# A nanobody against a DSBA-like thioredoxin domain

How can one binder cover nonpolar side chains, exposed backbone and a mixture of charges? Burying the first is favorable, but the others need polar partners in place of the water they lose. This site, on a DSBA-like thioredoxin domain-containing protein from Actinomycetota, presents all three.

Target: MSPRPGPATPDGAGRVPRVVLYSDPNCPFCFATEERLDRLGALHDVEWRGVQHAPGLPVPMVPTARPGGEDLAGEVAAIRRLAPEVAIKTPPGKPGTAEAIRWGAAALMADPRAGRTFVRDLYRALWTVGADLSDPAVLRGLADRAGLDALHPGPDAANTTAAWQAAWHDTGLPGVPQLVRDDGQVVYGLADASVLRAFLAGTPAGD

Starting nanobody: QVQLQESGGGLVQPGGSLRLSCAASGTDFRFSAMGWYRQAPGKERELVASIDYDGYTRYAESVEGRFTISRDNVKNTLYLQMNSLKPEDTAMYYCRDFNSNSWGQGTQVTVSS

Structure prediction before any mutation:
């Protein structure tokens, strides 16, 4: 019978902090964060928690005309400036993401690896193709492509997303993306790859 | 370098109003999340109000309904309109840019008769 490993042994090369990512697929800075995490090989080094940072967006998606609403093209231009490695196109609008997030939760519960691919592909569907993430047919197609043919979100997914939303609210910080580490450090907004790498490794944020 | 400069603090009687401003430079203000914090003597700094780049706001329970956070993306300026001020609102008020984790130097608000 093998002895139980000590705290320094179970995480491999030392203490690896637990990191939660609060993220919304309709946020272009969240999309750029997904792409940077993917490029770092770190999609599985964060616990993705989908949240609606902008509740009340339309279902189905319509062209957006918010106050300063022409700024969707400005957001895409900002991503192109801040993250030139990220391929991005201006979508026709921003969809309500309640269902996409619930499907993401269900996908992660069904199969953590396929589910994480499904989640990444939610962002890509909107920000590279302009697909309406509020459309169940879009979500079904993404699930099928991820090998999640039988995916049908149920009450456990709904309970999970409600808990994520409440936990995000309890951070007291506005908006997304937020990376929250188990030592209480936070990286807010789109961060450089070097900052992300250091944060995931346990280095103090912002220094 | 990101610089945040608060102004608009001062002495005011209970029930009065003040408007704080925070002028930002060296940052992509349009796409930054911004907040107001306060610190009363002997107390920890607390978040009072915050606003994301899309204009969504949050408020501490103690100020909700009395304070309004807003932003002017043309002037790169964050505001805090403070109405119905109470002595417990007395504090140094700080502007924060969450994206850069930058802080202003603070502006004093004193609510006293």

Structures and outcomes alike are computed, with each effect drawn from comparing predicted interfaces rather than from measurement. Numbering is sequential along each chain. Mutations are always in the nanobody, and each mutant is compared with the template, the best design so far.

## CDR3 and the charged loop positions

Problem: What do R96→Y and F98→M do in CDR3?

Solution: They are predicted to weaken binding. R96 only grazes target L173, and tyrosine finds no lasting partner. Methionine keeps the phenylalanine's contacts with target P174 and Y188 but loses L173, perhaps leaving that nonpolar patch less covered.

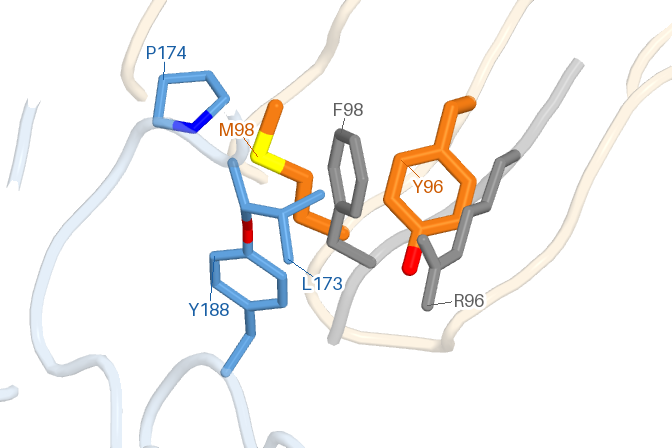
F98→M and R96→Y near target L173, P174 and Y188, with old side chains gray, new ones orange and target residues blue. Each close-up shows one of several predicted models, with close polar atoms joined by dashes; the description keeps to bonds found in a majority of the models.

Problem: Do the charge-preserving swaps R30→K in CDR1 and D54→E in CDR2 matter?

Solution: The modelled interface improves greatly, and this mutant becomes the template. The salt bridges persist, from position 30 to target D71 and from 54 to target K94. The longer glutamate adds a hydrogen bond to target H53, a plausible benefit, though neither mutation is tested alone.

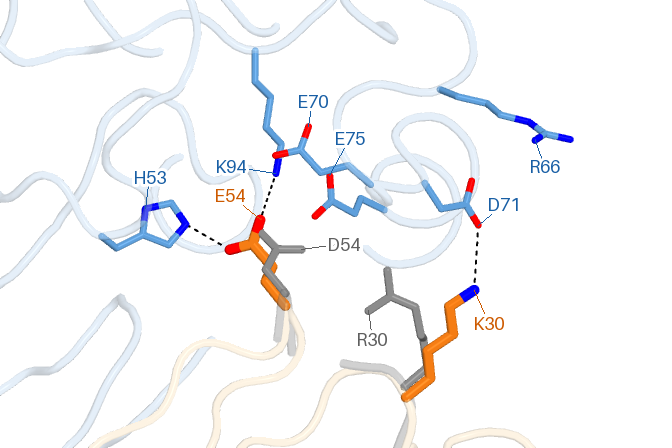
D54→E and R30→K with target H53, D71, E75 and K94.

## CDR2 and its neighbors

Problem: How do D52→M and R58→H fare in CDR2?

Solution: The mutant is expected to be a weaker binder. Methionine fits more closely against target H53, P174 and G175. However, R58 hydrogen-bonds to the backbone of target W168, H169 and L173, whereas the shorter histidine merely brushes H169. The binder's E54 also loses its salt bridge.

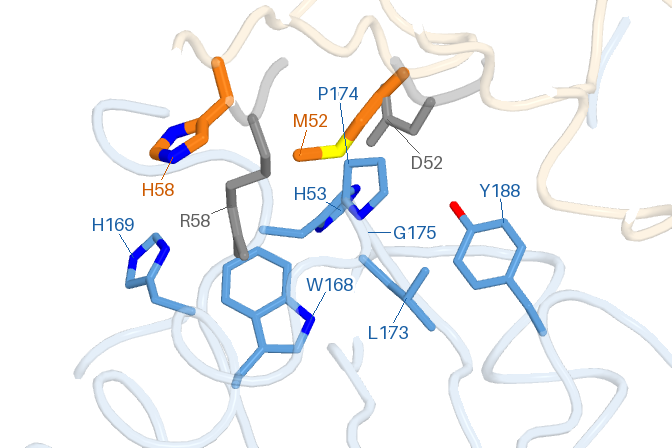
R58→H and D52→M with target H53, W168, H169 and P174.

Problem: What follows from shortening I51→V in CDR2 and lengthening N99→Q in CDR3?

Solution: Binding is predicted to weaken, so the template stays. Position 51 hardly meets target P174 either way. Glutamine rests against target G189 and hydrogen-bonds to the L190 backbone, improving on asparagine's faint contacts, so the contacts don't explain this result.

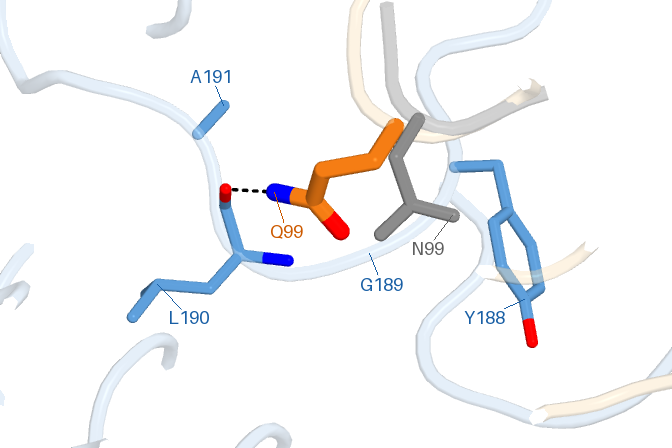
N99→Q beside target Y188, G189 and L190.

Problem: What happens when CDR2 takes Y56→V and R58→K?

Solution: The modelled interface deteriorates. Valine gives up the tyrosine's contact with target A54. Lysine retains the charge and the bond to target L173's backbone, but loses W168 and H169. Arginine's broad guanidinium group may be better at spanning several carbonyls.

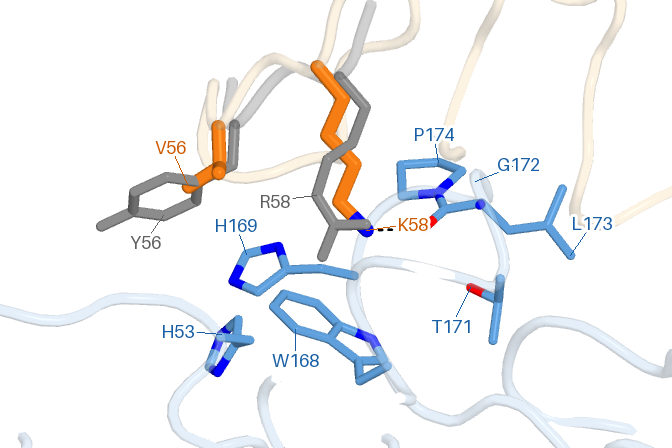
R58→K and Y56→V with target H53, W168, H169 and L173.

Problem: What about enlarging S50→K while shrinking Y53→T?

Solution: This mutant is predicted to bind far more weakly, and has no reliable pose. In the template, S50 sits against target P174, where lysine may not fit. Y53 lies against target F29 and E75 and hydrogen-bonds to E75, a reach threonine probably lacks.

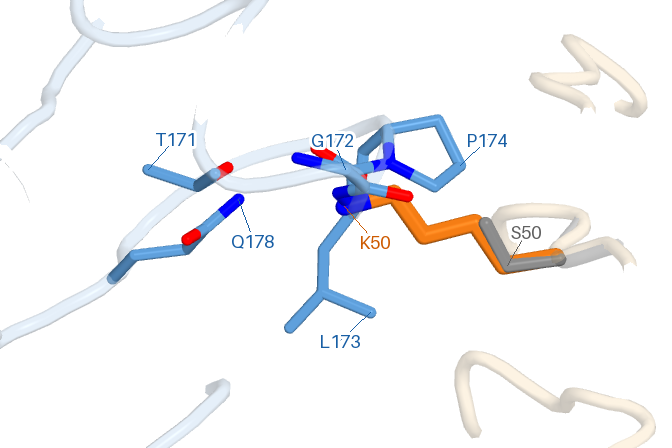
S50→K, laid onto the template's pose, near target G172, L173 and P174.

Problem: What is the effect of Y53→D with N99→L?

Solution: Predicted binding weakens sharply, and the nanobody cannot be placed with confidence. Aspartate would remove the ring from target F29 and bring a negative charge toward target E75. Leucine replaces an amide that makes little contact, and its share is unknown.

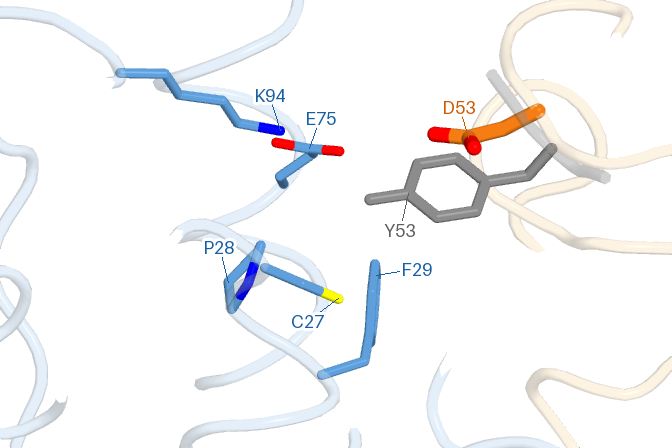
Y53→D near target F29, E75 and K94.

Problem: Two aromatic rings go in F31→L, in CDR1, and Y53→S. What results?

Solution: A much weaker binder is expected. The pose shifts: position 31 leaves target F29, E75 and A78 for A54 and K94, while serine bonds to target H53's backbone. The binder's R58 also loses some contacts. Together, the rings may set the nanobody's orientation.

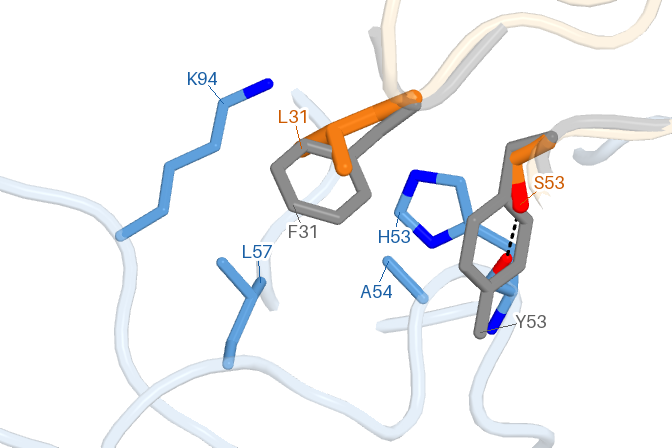
F31→L and Y53→S near target H53, A54 and K94, with the old binder laid onto the new pose.

Problem: How does F31→V combine with S50→H?

Solution: The modelled interface deteriorates badly, leaving no trustworthy pose. Valine offers less surface to target F29 and A78, and histidine may crowd target P174. Either could be responsible.

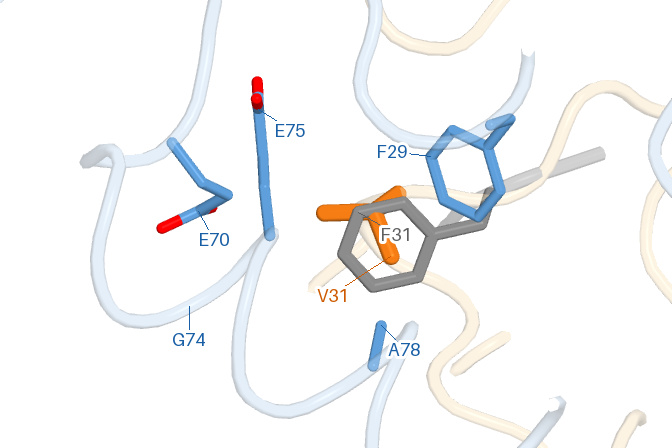
F31→V near target F29, E75 and A78.

Problem: Suppose arginine changes places within CDR2, through S50→R and R58→I?

Solution: The mutant is predicted to bind much more weakly, with no dependable placement. Isoleucine's side chain cannot hydrogen-bond to the target backbone, and arginine may be too bulky for serine's place beside target P174.

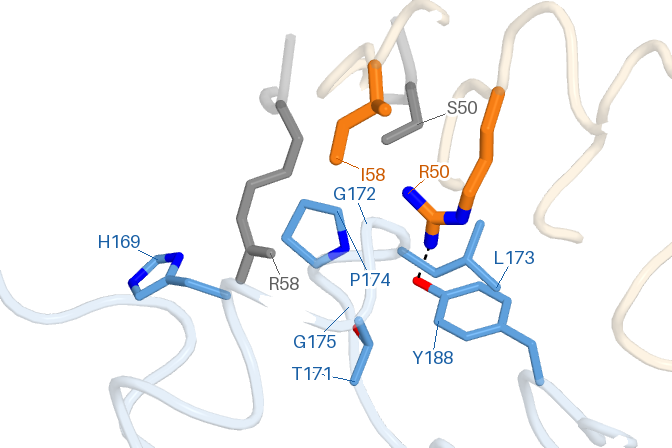
R58→I and S50→R with target H169, G172, L173 and P174.

Problem: What comes of changing both CDR2 acids, D52→E and E54→Y?

Solution: They are predicted to weaken binding greatly. E52 gains hydrogen bonds to target Y188 and the G175 backbone. Y54 rests on target H53 and E70, but forfeits the H53 hydrogen bond and the K94 salt bridge, which may outweigh those gains.

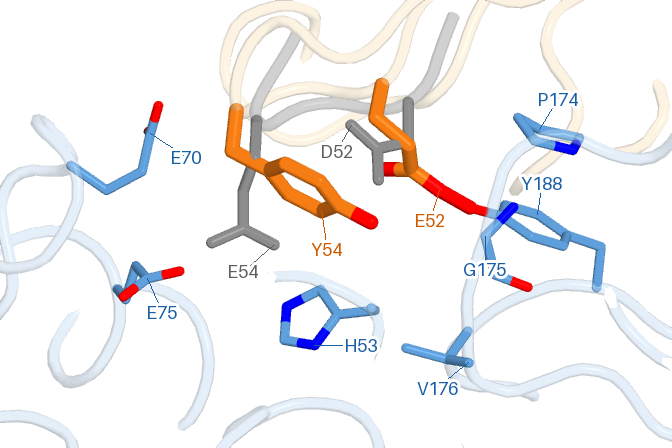
E54→Y and D52→E with target H53, E70, G175 and Y188.

## CDR1 and CDR3

Problem: What does the charge reversal K30→E do alongside F98→I?

Solution: The pair is predicted to strengthen binding and is carried forward. Position 30 loses its salt bridge to target D71, while isoleucine covers target L173 and Y188 as phenylalanine does. The contacts don't account for the gain, but that bridge appears dispensable.

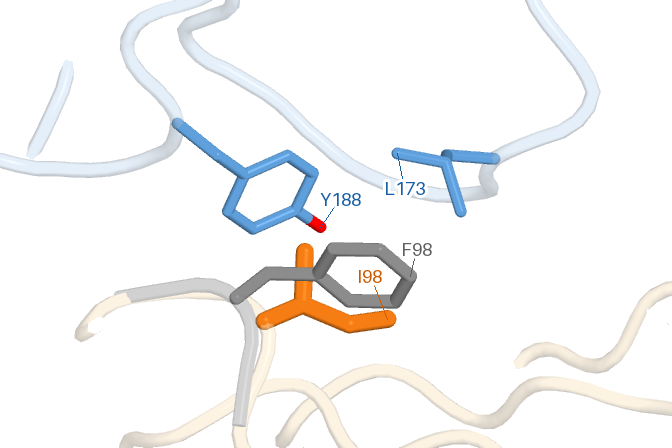
F98→I against target L173 and Y188.

Problem: And if A33→G trims CDR1 while I98→F restores the ring?

Solution: This mutant is predicted to bind more tightly and becomes the template. Glycine withdraws from target Y188, and position 98 keeps its partners. The binder's framework L47 now meets target G172, while its S50 and D52 hydrogen-bond to the backbone of target G172 and G175, respectively. Removing a methyl may allow closer seating, though the ring could contribute.

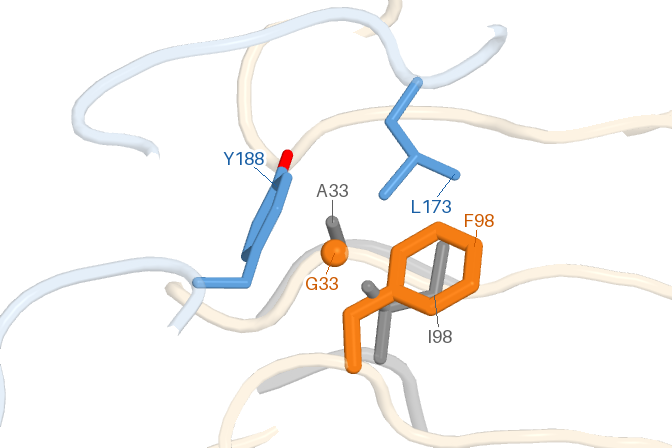
I98→F and A33→G beside target L173 and Y188.

## The aromatic and charged side chains of CDR2 and CDR3

Problem: What happens with Y53→F, which removes a hydroxyl, and F98→I?

Solution: The modelled interface deteriorates greatly. F53 still lies against target F29 and E75 but cannot hydrogen-bond to E75. I98 keeps its partners, yet the newly gained contacts of binder L47, S50 and D52 disappear. Since F98→I also features in an improved mutant, the hydroxyl is the likelier cause, though the background differs.

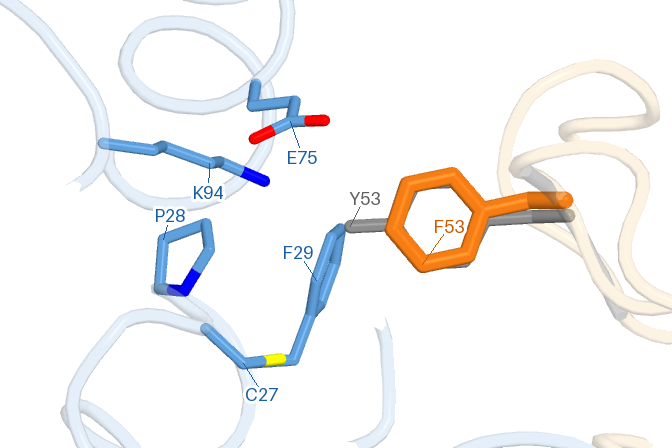
Y53→F near target F29 and E75.

Problem: How do adjacent phenylalanines, Y53→F and E54→F, fare?

Solution: The mutant is expected to be a far weaker binder, and its pose is uncertain. Neither ring can supply the template's hydrogen bonds to target E75 and H53 or its salt bridge to K94.

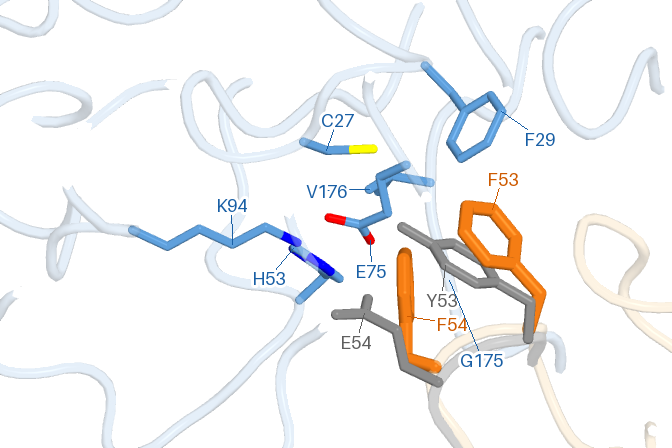
E54→F and Y53→F, laid onto the template's pose, near target F29, H53, E75 and K94.

Problem: What if E54→D and R58→K keep both charges on shorter side chains?

Solution: Binding is predicted to weaken. Aspartate loses the bonds to target H53 and K94, although it reaches K94 in the starting design. Lysine this time keeps the backbone bonds but loses other contact with target H169, and binder Y56 slips off target A54 and P55. Charge alone seems insufficient.

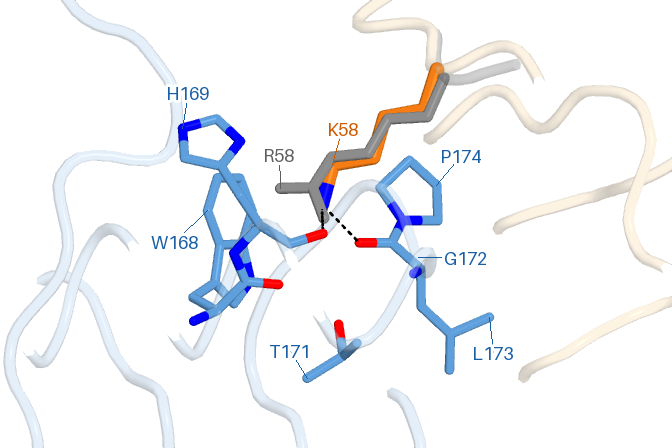
R58→K beside target W168, H169 and L173.

Problem: What do the smaller R58→T and the larger F98→W produce?

Solution: The mutant is predicted to bind far more weakly, and no convincing pose emerges. Threonine is probably too short for arginine's backbone partners, while tryptophan may overfill the space by target L173 and Y188.

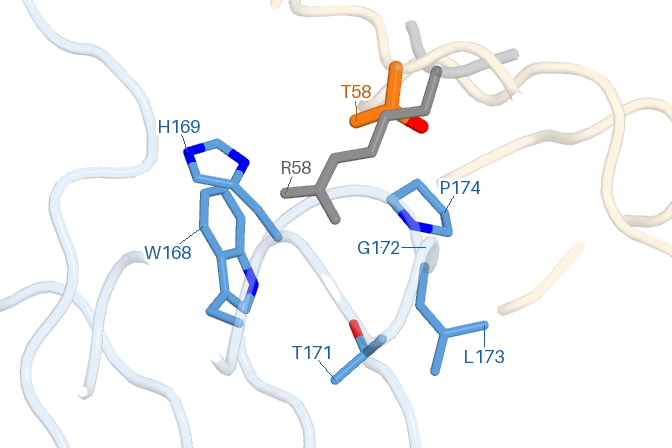
R58→T near target W168, H169, L173 and P174.

## The whole interface

The best design is the template made by A33→G and I98→F. It differs from the start by R30→E, A33→G and D54→E, and is expected to be a much stronger binder, with a confidently modelled interface.

Final nanobody: QVQLQESGGGLVQPGGSLRLSCAASGTDFEFSGMGWYRQAPGKERELVASIDYEGYTRYAESVEGRFTISRDNVKNTLYLQMNSLKPEDTAMYYCRDFNSNSWGQGTQVTVSS

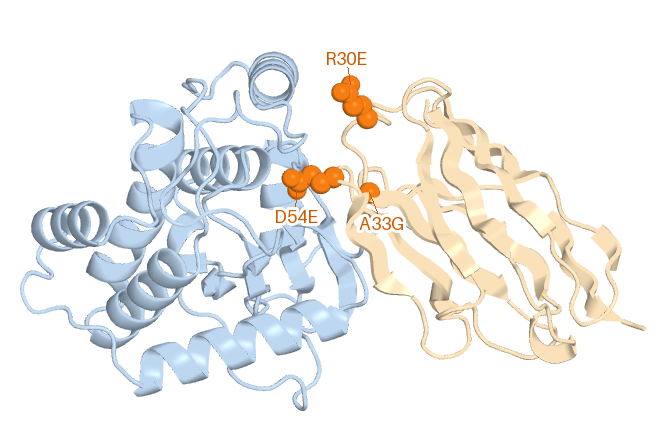
The final complex, with the target pale blue, the binder pale orange and side chains that differ from the start as orange spheres.

What does this target want? With the caution that mutations come in pairs, the predictions favor binder F31 and Y53 against target F29, with the tyrosine hydroxyl bonded to E75. They favor glutamate at 54, reaching target H53 and K94, and arginine at 58, spanning the backbone of target W168, H169 and L173.

Around target P174 and Y188, the predictions favor small binder residues (G33, S50 and D52), with phenylalanine at 98 covering target L173 and Y188. Binder Y56 covers target A54 and P55, and position 30 needs no positive charge. They argue against bulk at 50, smaller side chains at 31, replacing Y53 or R58, and giving up E54's polar bonds for an aromatic ring.